Mutating a minibinder against an MqsR family toxin

The target is a type II toxin-antitoxin system MqsR family toxin from Hyphomicrobiales.

Target sequence: MEKRRPTYDLNAIKAAIGSVETLAITTSALRSAVALGFDRAGIAETINAIDRRMFVKSMTTFADHRMWQDVYHVPARGFILYVKFQADVMTEFAVISFKEQ

Starting binder sequence: PSPEMRELLARLAALVRAGASNAEVRRFLEEFQRTVTDPVARQAVEDFIDNLEVYPGLRLVEAPSPDGPRFHFERRR

All structures and outcomes here are computed predictions about the interface, and none has been checked by experiment.

The first trial combines D47A, D50F, E53M and F73W, and is predicted to be strongly deleterious relative to the starting design. No reliable binding pose emerges. In the starting binder, Asp47, Asp50 and Glu53 of helix 3 hydrogen-bond to the target's Phe62 backbone, Ser28 and Thr27, respectively. Removing these polar side chains may be the cause, although enlarging Phe73 beside target Ala63 could contribute.

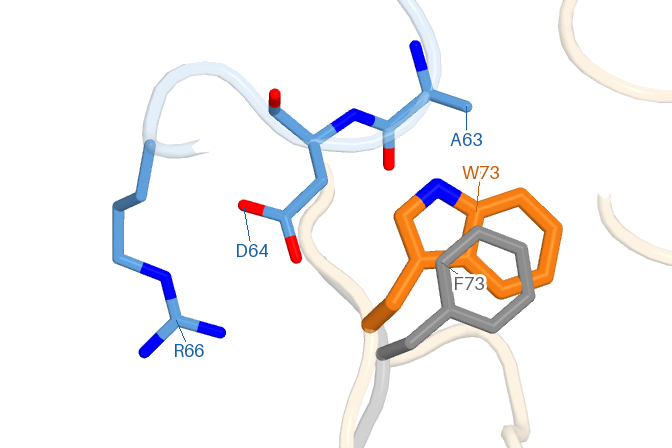
F73W near target Ala63, Asp64 and Arg66, with the variant laid onto the earlier pose, the old side chain gray, the new one orange and target residues blue. Each close-up shows one of several predicted models, with close polar atoms joined by dashes; the text follows the consensus of the predictions, so the two can differ.

The next trial, F48P, ranks worse than the starting design. Binder Phe48 rests against target Phe62 and Ala63, whereas the mutant cannot be placed with confidence. Proline lacks a backbone amide hydrogen and probably distorts helix 3.

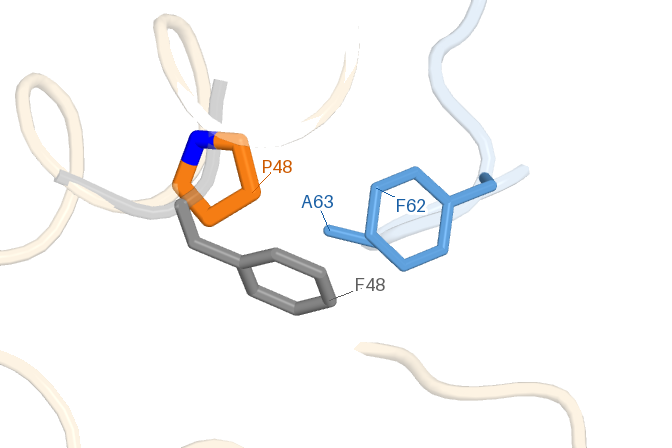
F48P beside target Phe62 and Ala63.

Together, A44L, F48L, Y55W and R76D are disfavored by the calculation. Originally, binder Ala44 and Phe48 both touch target Phe62, Tyr55 hydrogen-bonds to target Gln86, and Arg76 has no steady partner. The mutant's pose is uncertain, so no single mutation can be blamed.

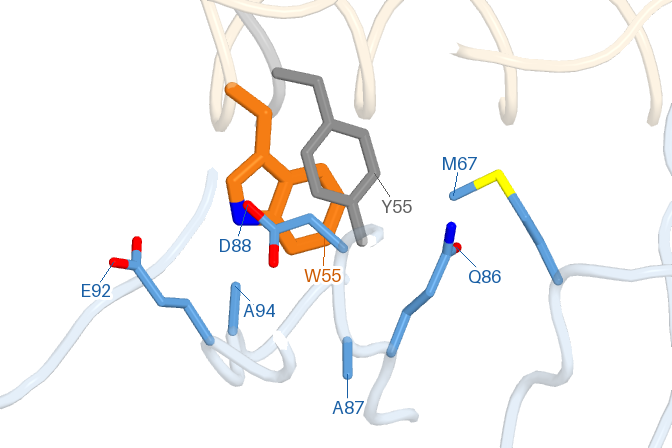
Y55W among target Met67, Gln86, Asp88 and their neighbors.

Y55V is predicted to be neutral, and the starting design stays. The binder's loop tyrosine lies against target Met67 and bonds to Gln86, while valine only grazes Met67 and Asp88. The tyrosine's hydrogen bond therefore seems dispensable.

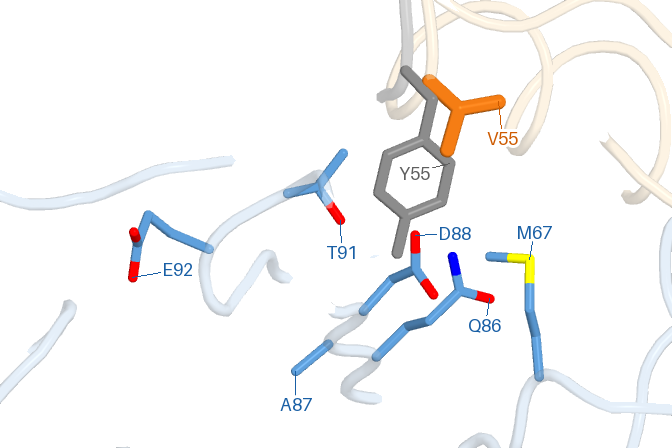
Y55V with target residues including Met67, Gln86 and Asp88.

D47E also ranks about the same and is not retained. The longer acid keeps its contacts with target Thr61 and Phe62, and hydrogen-bonds to the backbone of Ala63 as well as Phe62. The added bond brings no evident advantage by itself.

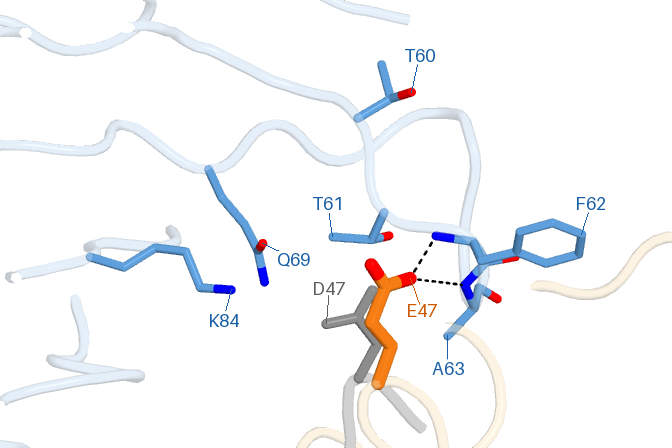
D47E at the target loop bearing Thr61, Phe62 and Ala63.

F48W is predicted to be harmless, but no improvement. Tryptophan gives up contact with target Phe62 and gains a hydrogen bond to the Ala63 backbone. Meanwhile binder Leu9 reaches Phe62, and binder Asn51 and Phe73 lose touch with Ala63, so gains and losses may cancel.

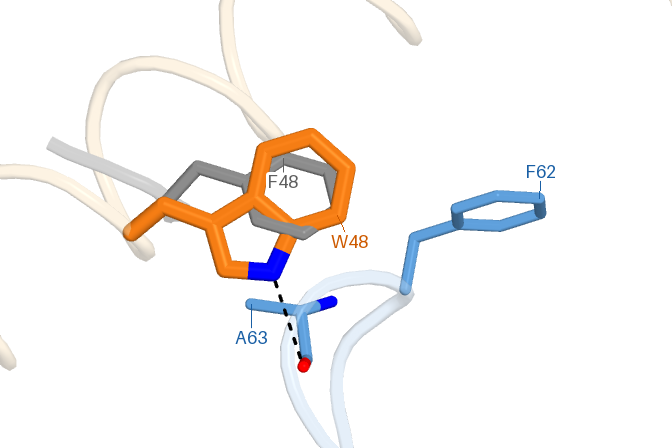
F48W next to target Phe62 and Ala63.

The combination of D47E, Y55F, H72Q and R76K is predicted to be beneficial and becomes the best design so far. Binder Glu47 again bonds to the target backbone at Phe62 and Ala63. Phe55, lacking the hydroxyl, trades its hydrogen bond for broader packing across target Gln86, Ala87, Asp88, Glu92 and Ala94. Gln72 keeps histidine's contacts with target Asp64 and Arg66, and Lys76 makes no lasting contact. The new packing may help, but its contribution is not isolated.

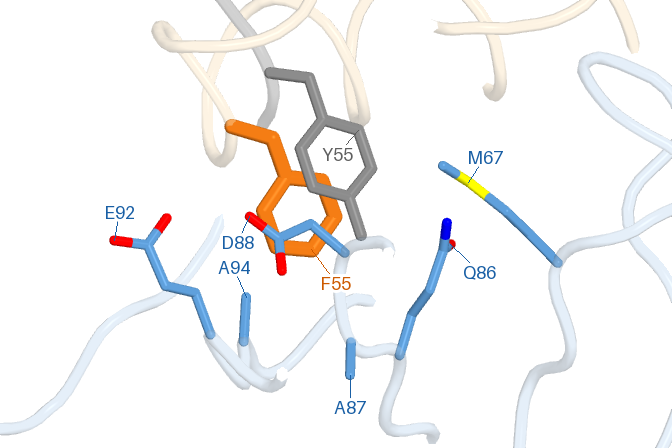
Y55F with target Met67, Gln86, Ala87, Asp88, Glu92 and Ala94.

Added to that design, N51I gives a far better predicted binder and is carried forward. This helix 3 position exchanges a hydrogen bond to target Gln86 for contact with target Met67. Isoleucine plausibly suits the nonpolar methionine, and it avoids the cost of stripping water from an amide.

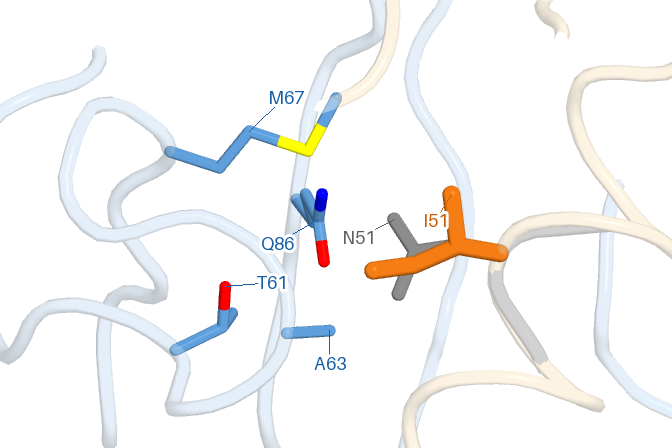
N51I among target Thr61, Ala63, Met67 and Gln86.

D50N ranks level with the best design so far and is set aside. Asparagine preserves the contact with target Thr26 and the hydrogen bond to Ser28, and also touches Ile96. The negative charge appears unnecessary here.

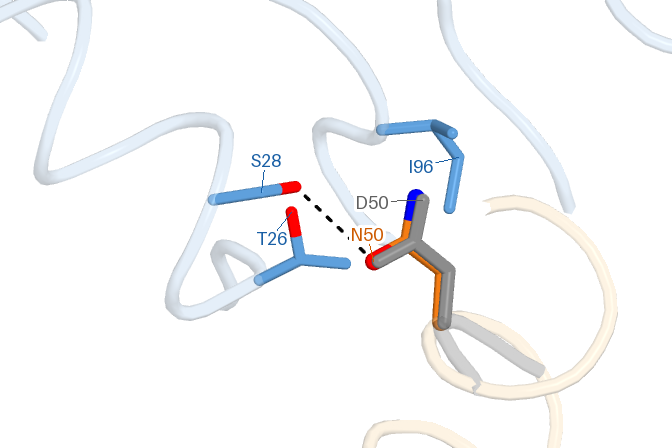
D50N near target Thr26, Ser28 and Ile96.

A trial of M5F, E47D, I51N and Q72H ranks far worse. Phe5 in binder helix 1 touches target Phe62 as methionine did, but Asp47 loses the bond to target Ala63, His72 loses target Asp64, and Asn51 exchanges target Met67 for Ala63 and Gln86. Given the effect of N51I alone, its reversal probably explains much of the decline.

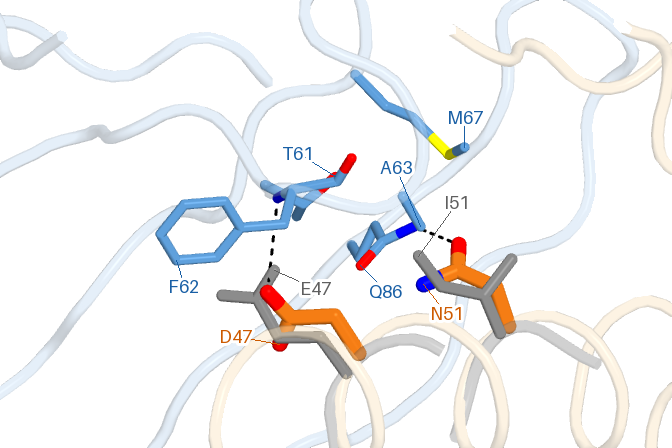
E47D and I51N with target Thr61, Phe62, Ala63, Met67 and Gln86.

The set E47H, I51V, F55W and Q72L is strongly disfavored by the calculation, which finds no dependable pose. The binder loses the carboxylate that engages the target's Phe62 and Ala63 backbone, the side chain facing target Met67 shrinks, and the ring beside target Gln86 grows. These effects cannot be separated from one another or from Q72L.

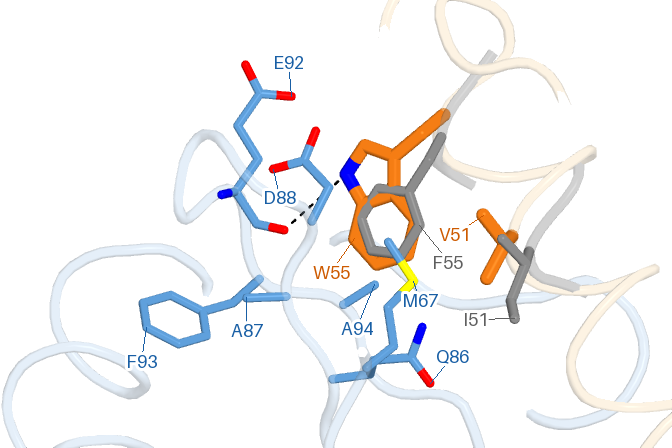
F55W and I51V near target Met67, Gln86, Asp88 and surrounding residues.

Introducing I51L, E53R, L58F and F71L is predicted to be very harmful, and leaves the binding mode unresolved. Binder Glu53 had hydrogen-bonded to both the side chain and backbone of target Thr27, a role that the longer, positive arginine may not fill. That is only one candidate, since Ile51 and two lightly contacting strand residues change too.

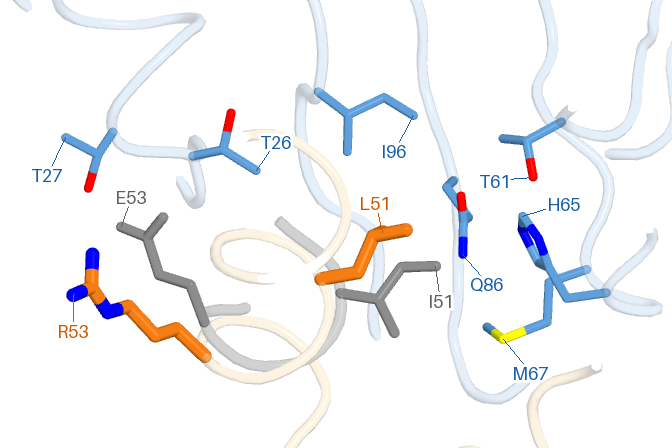
I51L and E53R with target residues including Thr26, Thr27 and Met67.

R70I yields a poorer predicted binder. Arg70 reaches from a binder loop to lie against target His65 and hydrogen-bond to it, whereas isoleucine finds no stable partner. A long polar side chain seems useful here, and a contact gained between binder Phe55 and target Ala94 does not compensate.

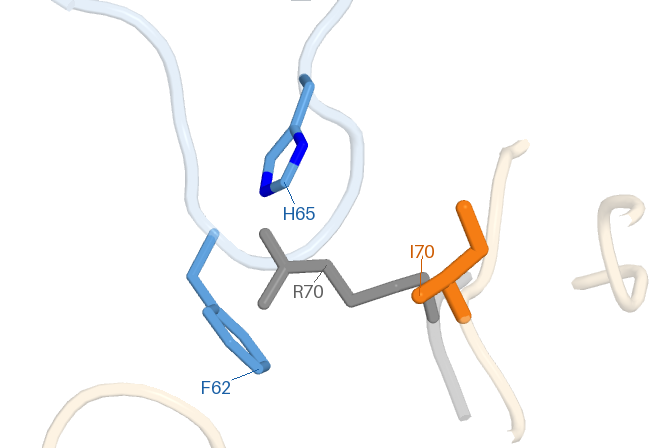
R70I near target Phe62 and His65.

E47L is predicted to be strongly deleterious, with no trustworthy pose. Leucine's side chain cannot accept the hydrogen bonds that glutamate takes from the target backbone at Phe62 and Ala63. Since aspartate also serves at this position, an acceptor facing that loop is probably an anchor of the interface.

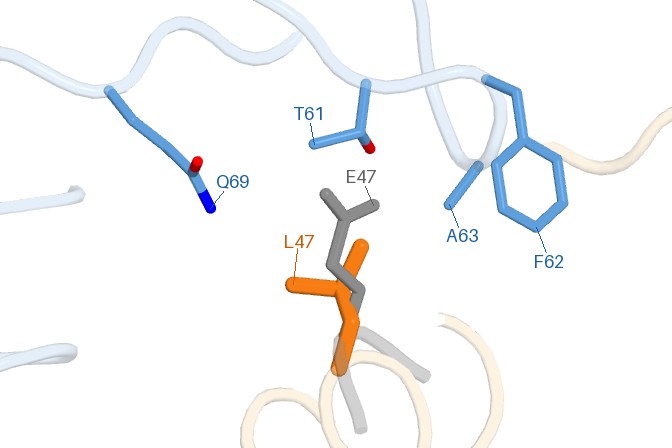
E47L beside target Thr61, Phe62, Ala63 and Gln69.

L58F on its own ranks worse. Leucine in binder strand 1 only brushes target Met67 and Asp88, while phenylalanine presses against Asp88. A bulky nonpolar ring may be a poor neighbor for that carboxylate.

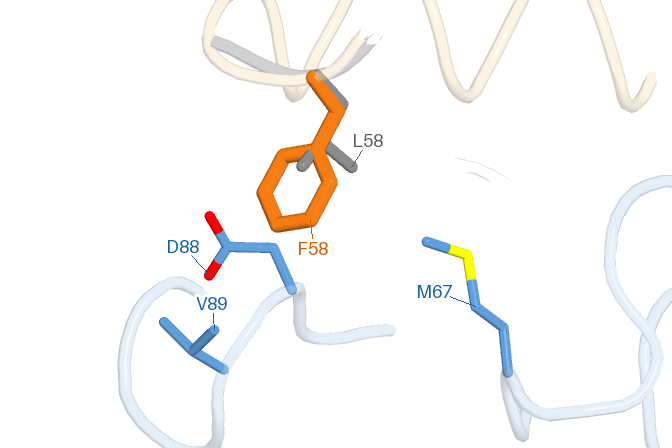
L58F with target Met67, Asp88 and Val89.

D50L makes a far poorer predicted binder. Leucine touches target Ile96 but forfeits the Thr26 contact and the hydrogen bond to Ser28, and binder Phe73 loses target Met67. As asparagine is tolerated, the likely requirement is hydrogen bonding rather than charge.

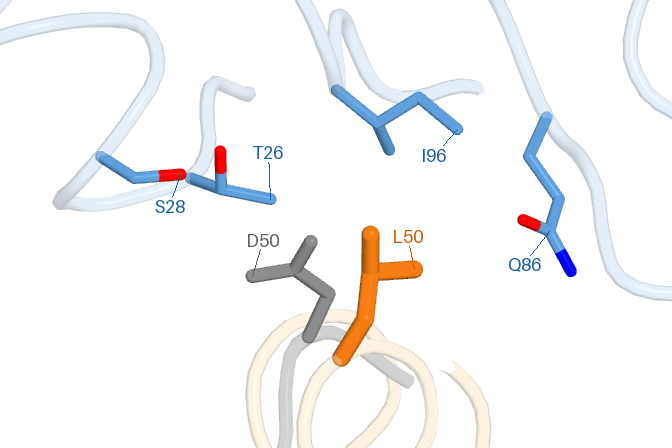
D50L among target Thr26, Ser28, Gln86 and Ile96.

Combining Q33L, D50N, V54A and G68P is favored by the calculation, and all four are kept. Binder Asn50 retains the bond to target Ser28 and adds Ile96, while Ala54 only skims the target Thr26 and Ala94 that valine covered. Binder Glu47 gains packing against target Ala63, and Phe55 against target Ala94. Leu33 in helix 2 and Pro68 in a loop have no steady target contact, though they might affect the binder's own fold. D50N alone was neutral, and the contacts do not clearly explain the gain.

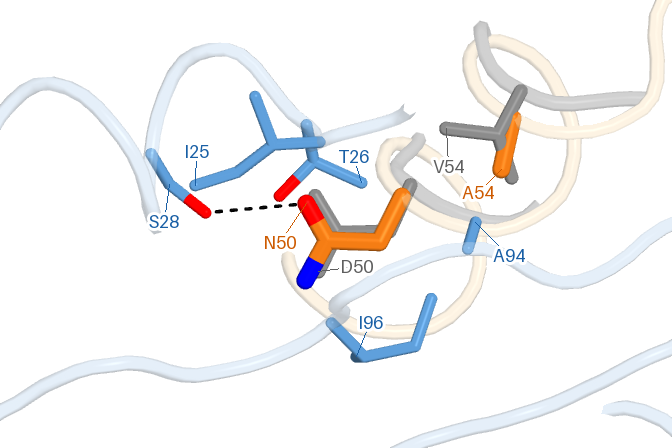
D50N and V54A near target Ile25, Thr26, Ser28, Ala94 and Ile96.

The best design overall carries Q33L, D47E, D50N, N51I, V54A, Y55F, G68P, H72Q and R76K. It ranks far better than the start, and its interface is predicted with confidence.

Final binder sequence: PSPEMRELLARLAALVRAGASNAEVRRFLEEFLRTVTDPVARQAVEEFINILEAFPGLRLVEAPSPDPPRFQFERKR

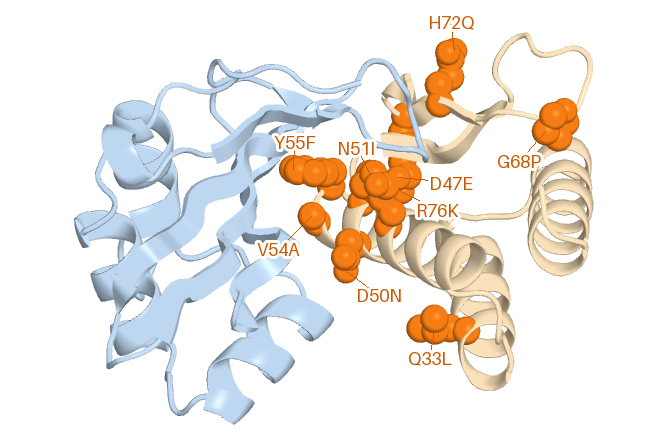
The whole final complex, with the target pale blue, the binder pale orange and side chains that differ from the start as orange spheres.

Against this target, the predictions favor a binder helix that mixes hydrogen-bonding and nonpolar side chains. It presents an acid at position 47 to the target backbone around Phe62, aspartate or asparagine at 50 to target Ser28, and isoleucine at 51 to target Met67, the clearest single gain. An aromatic residue at 48 lies against target Ala63. Glu53 bonds to target Thr27, although it was never varied alone.

Around that helix, the favored binder surrounds target Phe62 with Met5 and Leu9 alongside Ala44 and Phe48, sets Phe55 against target Gln86 through Asp88, and extends Arg70 to target His65. Its second strand supplies backbone hydrogen bonds from Phe73 to target Asp64 and Arg66, and a salt bridge from Arg75 to target Asp88. The predictions argue against nonpolar replacements at binder positions 47, 50 and 70, proline at 48, and a bulky ring at 58.